User: The target is a dienelactone hydrolase domain-containing protein from Oomycota.

Target sequence: MSSCCPPGSEPARETSSHVGSVKSFGNSNLYVAGPPTAKVGVLAFPDIFGYDSGRSKEDADRLGREEGYAVVIVDAANGDWIDLESDVYSLAGAWLKTKDYDSVVKPRIDDAIAYLKQEAKVESICSYGYCFGGWVGARLSTLDNPVIKGHVSFHPSWVVEQLVNGEGAVEKMTEAIKVPQLLLSASNDPDFVRSGGSVDQILKTNKSIASLSDVVDFEYVVHGWVNRGDLSDAKVKASADEAWERARAFFKSLL

Starting minibinder: MLDPAGNIALAYMFLGRAPTEEEIERAREKFIDDEYLDMARKMLNAESDEEQKRYVEEYLRRRGR

All structures and binding outcomes here come from predictions of the interface, and none has been checked by experiment.

The first trial combines G6→E, N7→E and E57→D in the binder. G6 has no steady target contact, N7 hydrogen-bonds to the backbone of target Y89 and G93, and E57 to that of target D191. What happens?

Advisor: Predicted affinity falls sharply, and the binder has no reliable placement. Two new carboxylates in helix 1 may be hard to accommodate near the target's backbone, but the three mutations cannot be separated here. The starting design remains the template, the best design so far.

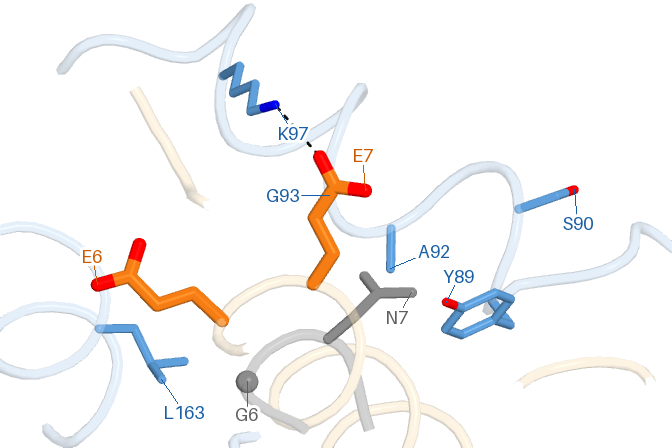
Binder N7→E and G6→E with target Y89, S90, A92, G93, K97 and L163, showing old side chains in gray, new ones in orange and target residues in blue. Dashes in these pictures mark polar contacts in a single prediction; the text follows the consensus of the predictions, so the two can differ.

User: What about M13→A with E57→D? Binder M13 rests against target V159 and P190, and its backbone hydrogen-bonds to target S157 and H223.

Advisor: Predicted affinity is about the same, so the template stays. A13 keeps the backbone bonds, which need no long side chain, but loses the packing. Binder D57 and K53 lack the former bonds to the backbone of target D191 and D189, respectively. The contacts do not explain why these losses are tolerated.

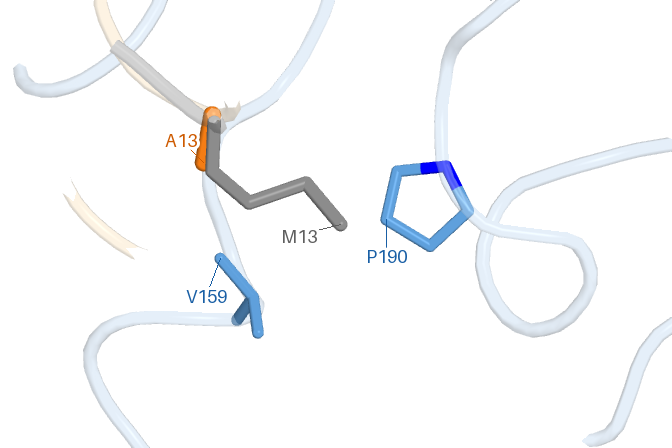
Binder M13→A beside target V159 and P190.

User: And E57→D alone, shortening the helix 4 side chain that reaches the backbone of target D191?

Advisor: It is predicted to weaken binding and is not kept. D57 loses the hydrogen bond while staying near the negative charge of target D191, so repulsion probably persists with less to offset it.

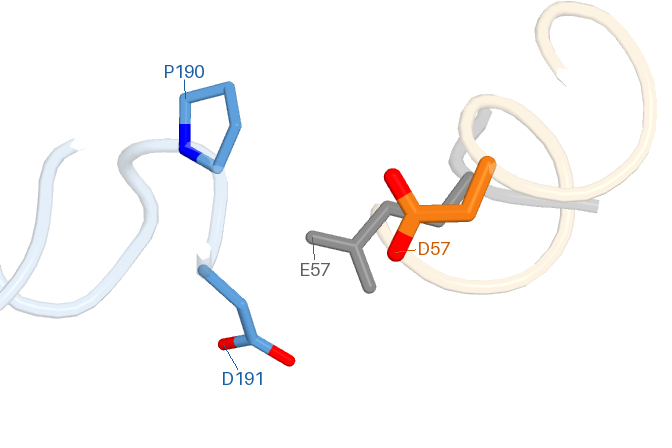
Binder E57→D beside target P190 and D191.

User: Binder L44, in helix 3, makes no consistent contact with the target. How does L44→F fare?

Advisor: Predicted affinity falls steeply, and the leucine stays. No dependable bound structure emerges. The larger ring might disturb the packing of the binder's own helices, though no target contact accounts for the result.

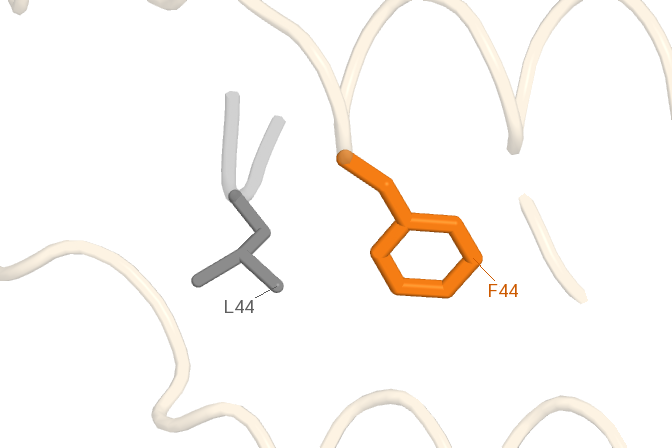
Binder L44→F, with no target residue near enough to draw.

User: What if A27→L accompanies E57→D? Binder A27, in helix 2, only grazes target S90, while E57 bonds to target D191.

Advisor: The pair is predicted to weaken binding, leaving the template unchanged. L27 reaches the ring of target Y89, but D57 again lacks its hydrogen bond. The added packing apparently fails to compensate in this setting.

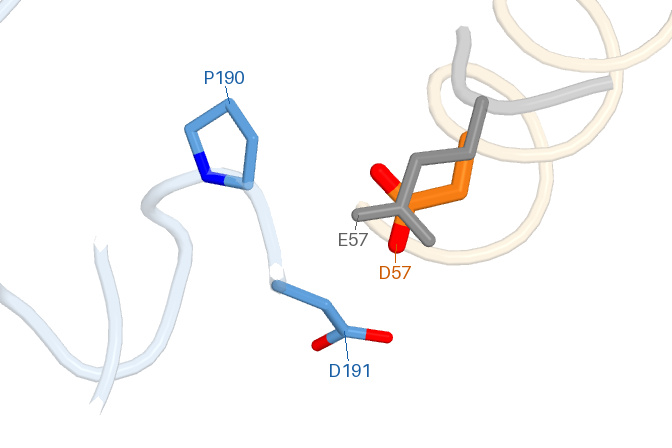
Binder E57→D with target P190 and D191.

User: How about N7→E with M13→A? These replace the binder side chains that bond to target Y89 and G93 and lie against target V159 and P190.

Advisor: There is a large fall in predicted affinity, and neither is retained. The complex is too uncertain for its contacts to be read. Glutamate cannot donate hydrogen bonds as asparagine does, which may contribute, but either mutation could be involved.

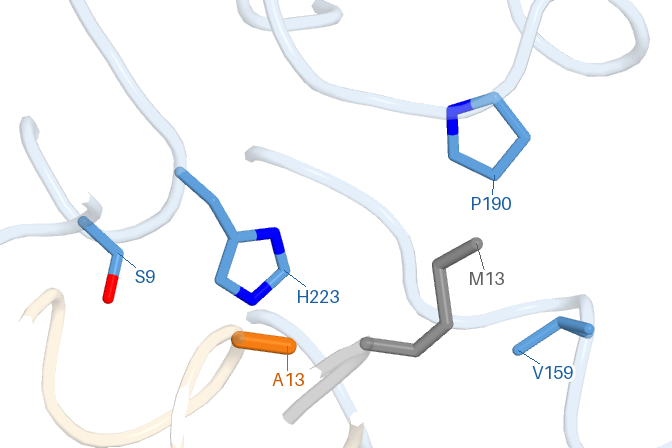
Binder M13→A, overlaid on the template's pose, with target S9, V159, P190 and H223.

User: What does M13→A do by itself, trimming the side chain that covers target V159 and P190?

Advisor: Predicted affinity falls, so methionine stays. The binder's position is again uncertain. Methionine's nonpolar packing may help seat it, yet cannot be indispensable: M13→A and E57→D are each unfavorable alone and roughly neutral together, for reasons the contacts do not reveal.

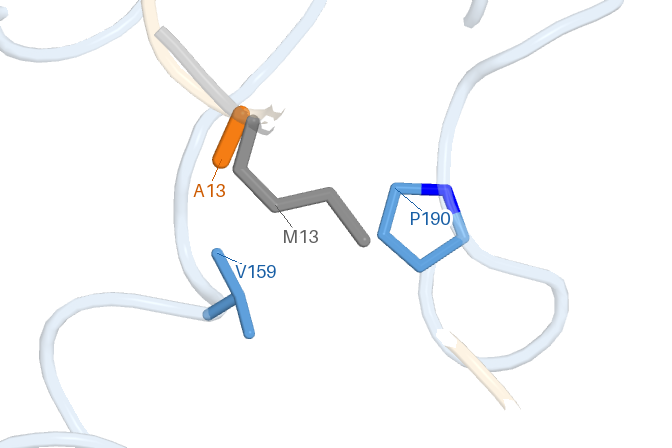
Binder M13→A with target V159 and P190.

User: The next trial pairs A9→V with E57→D. Binder A9, in helix 1, has no regular target partner, and E57 has its bond to target D191. What is the result?

Advisor: Predicted affinity rises, and both mutations enter the template. V9 meets target L163, while D57 now lies against target P190 and D191 and makes the backbone bond. Binder L60 gains packing with target P190 and F192, although binder N7 loses its hydrogen bonds and K30 its contact with target S90.

Since E57→D alone is unfavorable, valine appears to make the difference. Its branched nonpolar side chain suits a leucine neighbor and may shift the binder so that helix 4 sits more snugly.

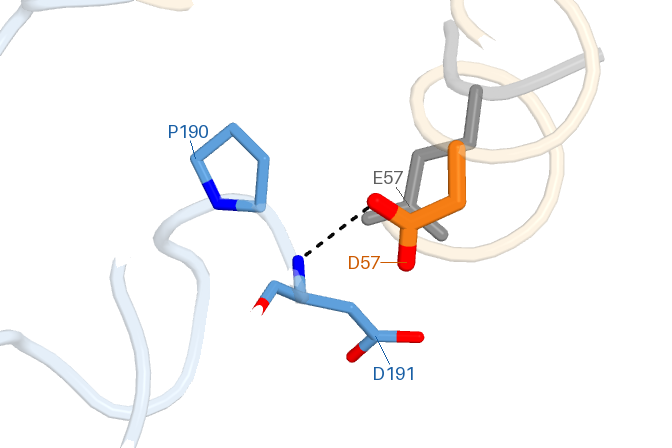
Binder E57→D next to target P190 and D191.

User: In this template, binder N7 only brushes target G93. What does N7→E alone do?

Advisor: It is predicted to weaken binding greatly and is dropped. No trustworthy bound arrangement is found. The asparagine's hydrogen bonds are already gone, so the added charge or length is the likelier difficulty in this template.

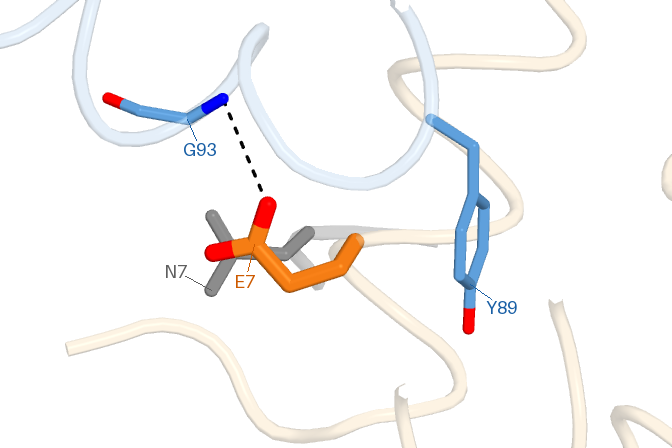
Binder N7→E beside target Y89 and G93.

User: Binder A27 now has no stable contact with the target. What happens with A27→L here?

Advisor: Predicted affinity rises, and L27 is carried forward. It leans on target Y89, and covering that aromatic ring plausibly outweighs the lost hydrogen bonds from binder Y36 to target Y89 and binder L60 to target Q162. The earlier variant with L27 and D57 lacks only V9, which suggests that the surrounding sequence matters.

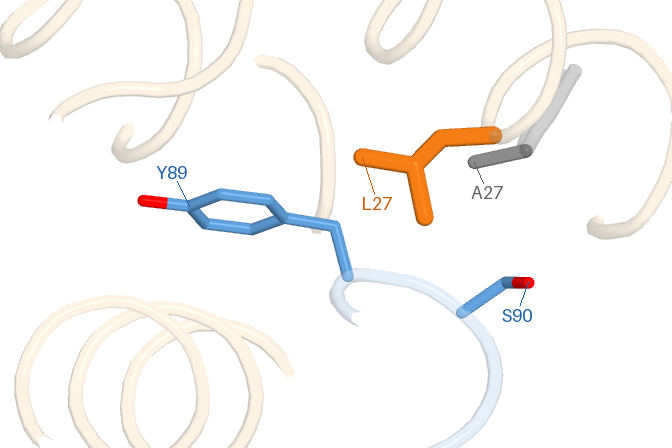
Binder A27→L beside target Y89 and S90.

User: What about M43→L, at a helix 3 position with no lasting target contact?

Advisor: This is predicted to strengthen binding and joins the template. L43 does not engage the target either. Binder L60 regains its backbone bond to target Q162, while binder Y12 loses a hydrogen bond to target N188. The effect looks indirect, perhaps because the less flexible leucine steadies the binder's fold.

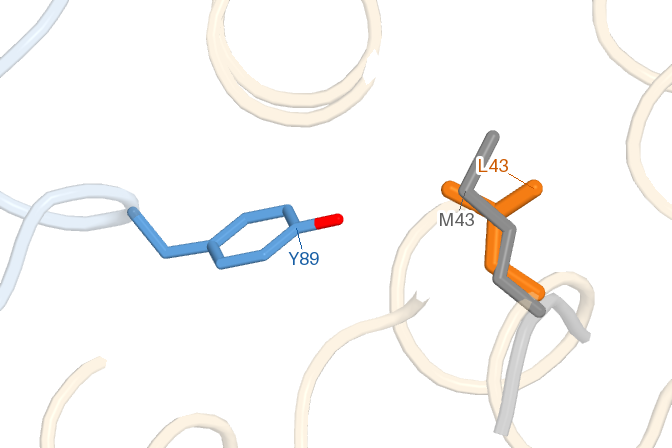
Binder M43→L with target Y89.

User: Binder K30, in helix 2, sits against target S90. How does K30→V compare?

Advisor: Predicted affinity is essentially unchanged, and the template keeps lysine. Valine touches the same serine, suggesting that this contact needs neither a long side chain nor a positive charge.

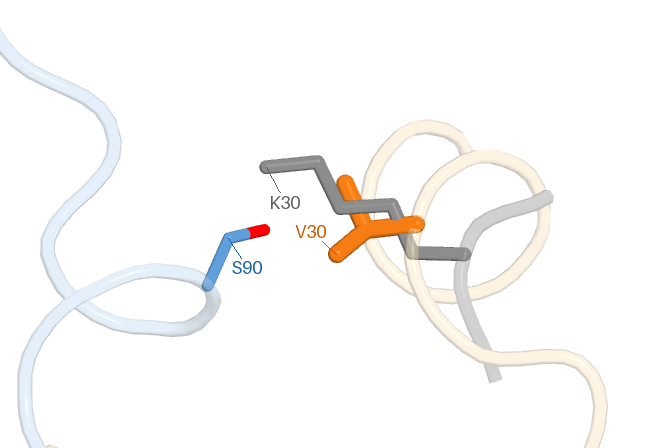
Binder K30→V beside target S90.

User: Binder L15, in helix 1, nestles against target V88 and Y89, and its backbone bonds to target R228. What follows from L15→K?

Advisor: Predicted affinity falls sharply, so leucine is retained. The variant cannot be placed with confidence. Lysine would bring a charge into a nonpolar patch, close to the positive target R228, so shedding its water and facing a like charge are both plausible costs.

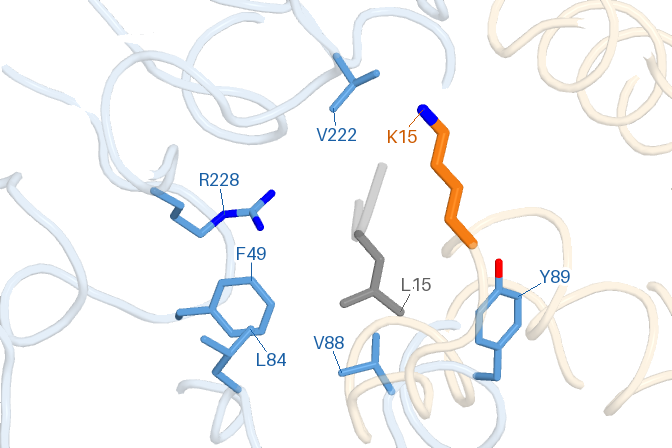
Binder L15→K, overlaid on the template's pose, with target F49, L84, V88, Y89, V222 and R228.

User: Another trial combines N7→E, Y36→D and Y59→F. Binder N7 skims target G93, Y36 in helix 3 no longer has a steady partner, and Y59 in helix 4 just reaches target L163. What is the outcome?

Advisor: Together they are predicted to strengthen binding, and all three pass into the template. E7 settles against target G93, D36 makes no steady contact, and F59 remains at the fringe of target L163. Binder R26 gains a salt bridge to target D87, and binder K30 trades its packing against target S90 for a hydrogen bond to that residue's backbone. Binder L15 loses its bond to target R228.

The new polar contacts from helix 2 may help, but no single mutation can take the credit. Nor do the contacts explain why E7 is accepted here when every earlier variant carrying it fares so poorly.

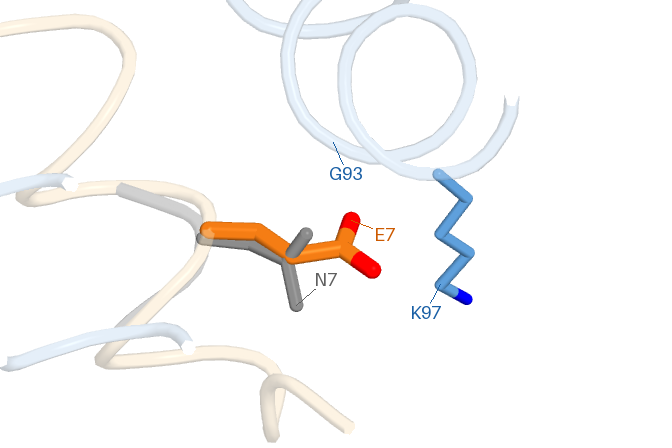
Binder N7→E beside target G93 and K97.

User: What about L10→W, G16→H and R65→H together? Binder L10, in helix 1, contacts target A92, L96 and L163. In the binder's loops, the G16 backbone bonds to target N188, and R65 lightly touches target E167.

Advisor: Predicted affinity falls, and the template stands. W10 keeps the leucine's partners, adds target F132, S157, V159 and V160, and bonds to the backbone of target A92. H16 hydrogen-bonds to target N188 and H223, while H65 remains marginal.

Binder L2 also gains packing, but binder M13 loses its backbone bonds to target S157 and H223, and binder I8 leaves target Y89. The bulkier residues may push helix 1 out of position despite the added contacts, though their separate effects are unknown.

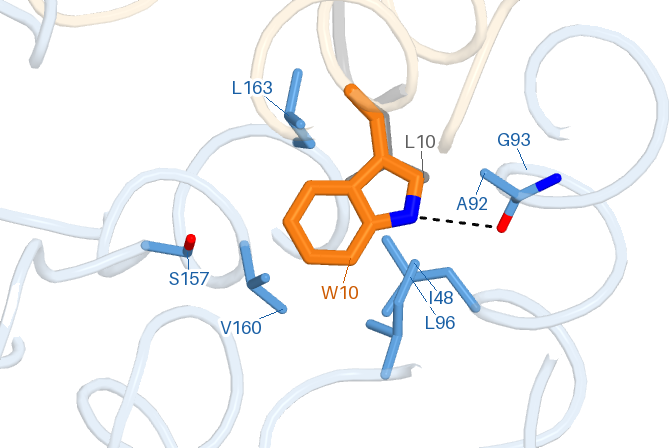
Binder L10→W with target I48, A92, G93, L96, S157, V160 and L163.

User: Binder R26, in helix 2, lies against target D87 and forms a salt bridge with it. What does R26→N do?

Advisor: Predicted affinity holds about level, and arginine stays. N26 hydrogen-bonds to target D87, so a neutral donor seems able to stand in for the charge pair.

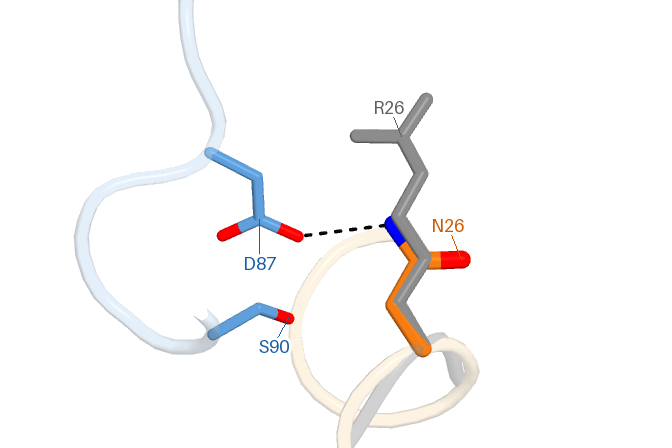
Binder R26→N beside target D87 and S90.

User: Which design is best overall?

Advisor: It is the template carrying N7→E, A9→V, A27→L, Y36→D, M43→L, E57→D and Y59→F. Its predicted affinity is far above that of the starting design, and its interface is modelled with confidence.

Final minibinder: MLDPAGEIVLAYMFLGRAPTEEEIERLREKFIDDEDLDMARKLLNAESDEEQKRYVDEFLRRRGR

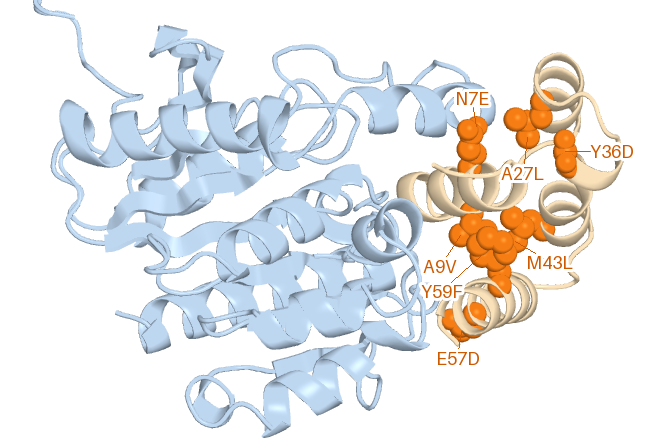
The whole final complex, with the target pale blue, the binder pale orange and side chains that differ from the start as orange spheres.

User: What does this target want from a binder?

Advisor: The predictions favor a nonpolar face on helix 1. Binder F14, never varied here, sits among target I48, A92, W95, C131, F132, S157 and V160. Around it, binder L10 meets target L96 and L163, binder M13 covers target V159 and P190, and binder A11 and L15 meet target V88 and Y89. Modest nonpolar additions, valine at binder position 9 followed by leucine at 27, are also favored.

Hydrogen bonds frame this patch, from the backbone of binder M13, F14, G16 and R17 to target S157, H223, R228, N188 and Y89. On helix 4, binder K53 pairs with target D191 and binder L60 supplies nonpolar packing, while D57 bonds to the target only in designs with V9. There is more freedom at binder position 26, which accepts arginine or asparagine, and at 30, which accepts lysine or valine.

The predictions argue against lysine at binder position 15, phenylalanine at 44, alanine alone at 13, and bulky combinations that cost M13 its backbone bonds. They favor glutamate at 7 only in the design that also carries D36, L43 and F59, so it should be judged together with the rest of the sequence.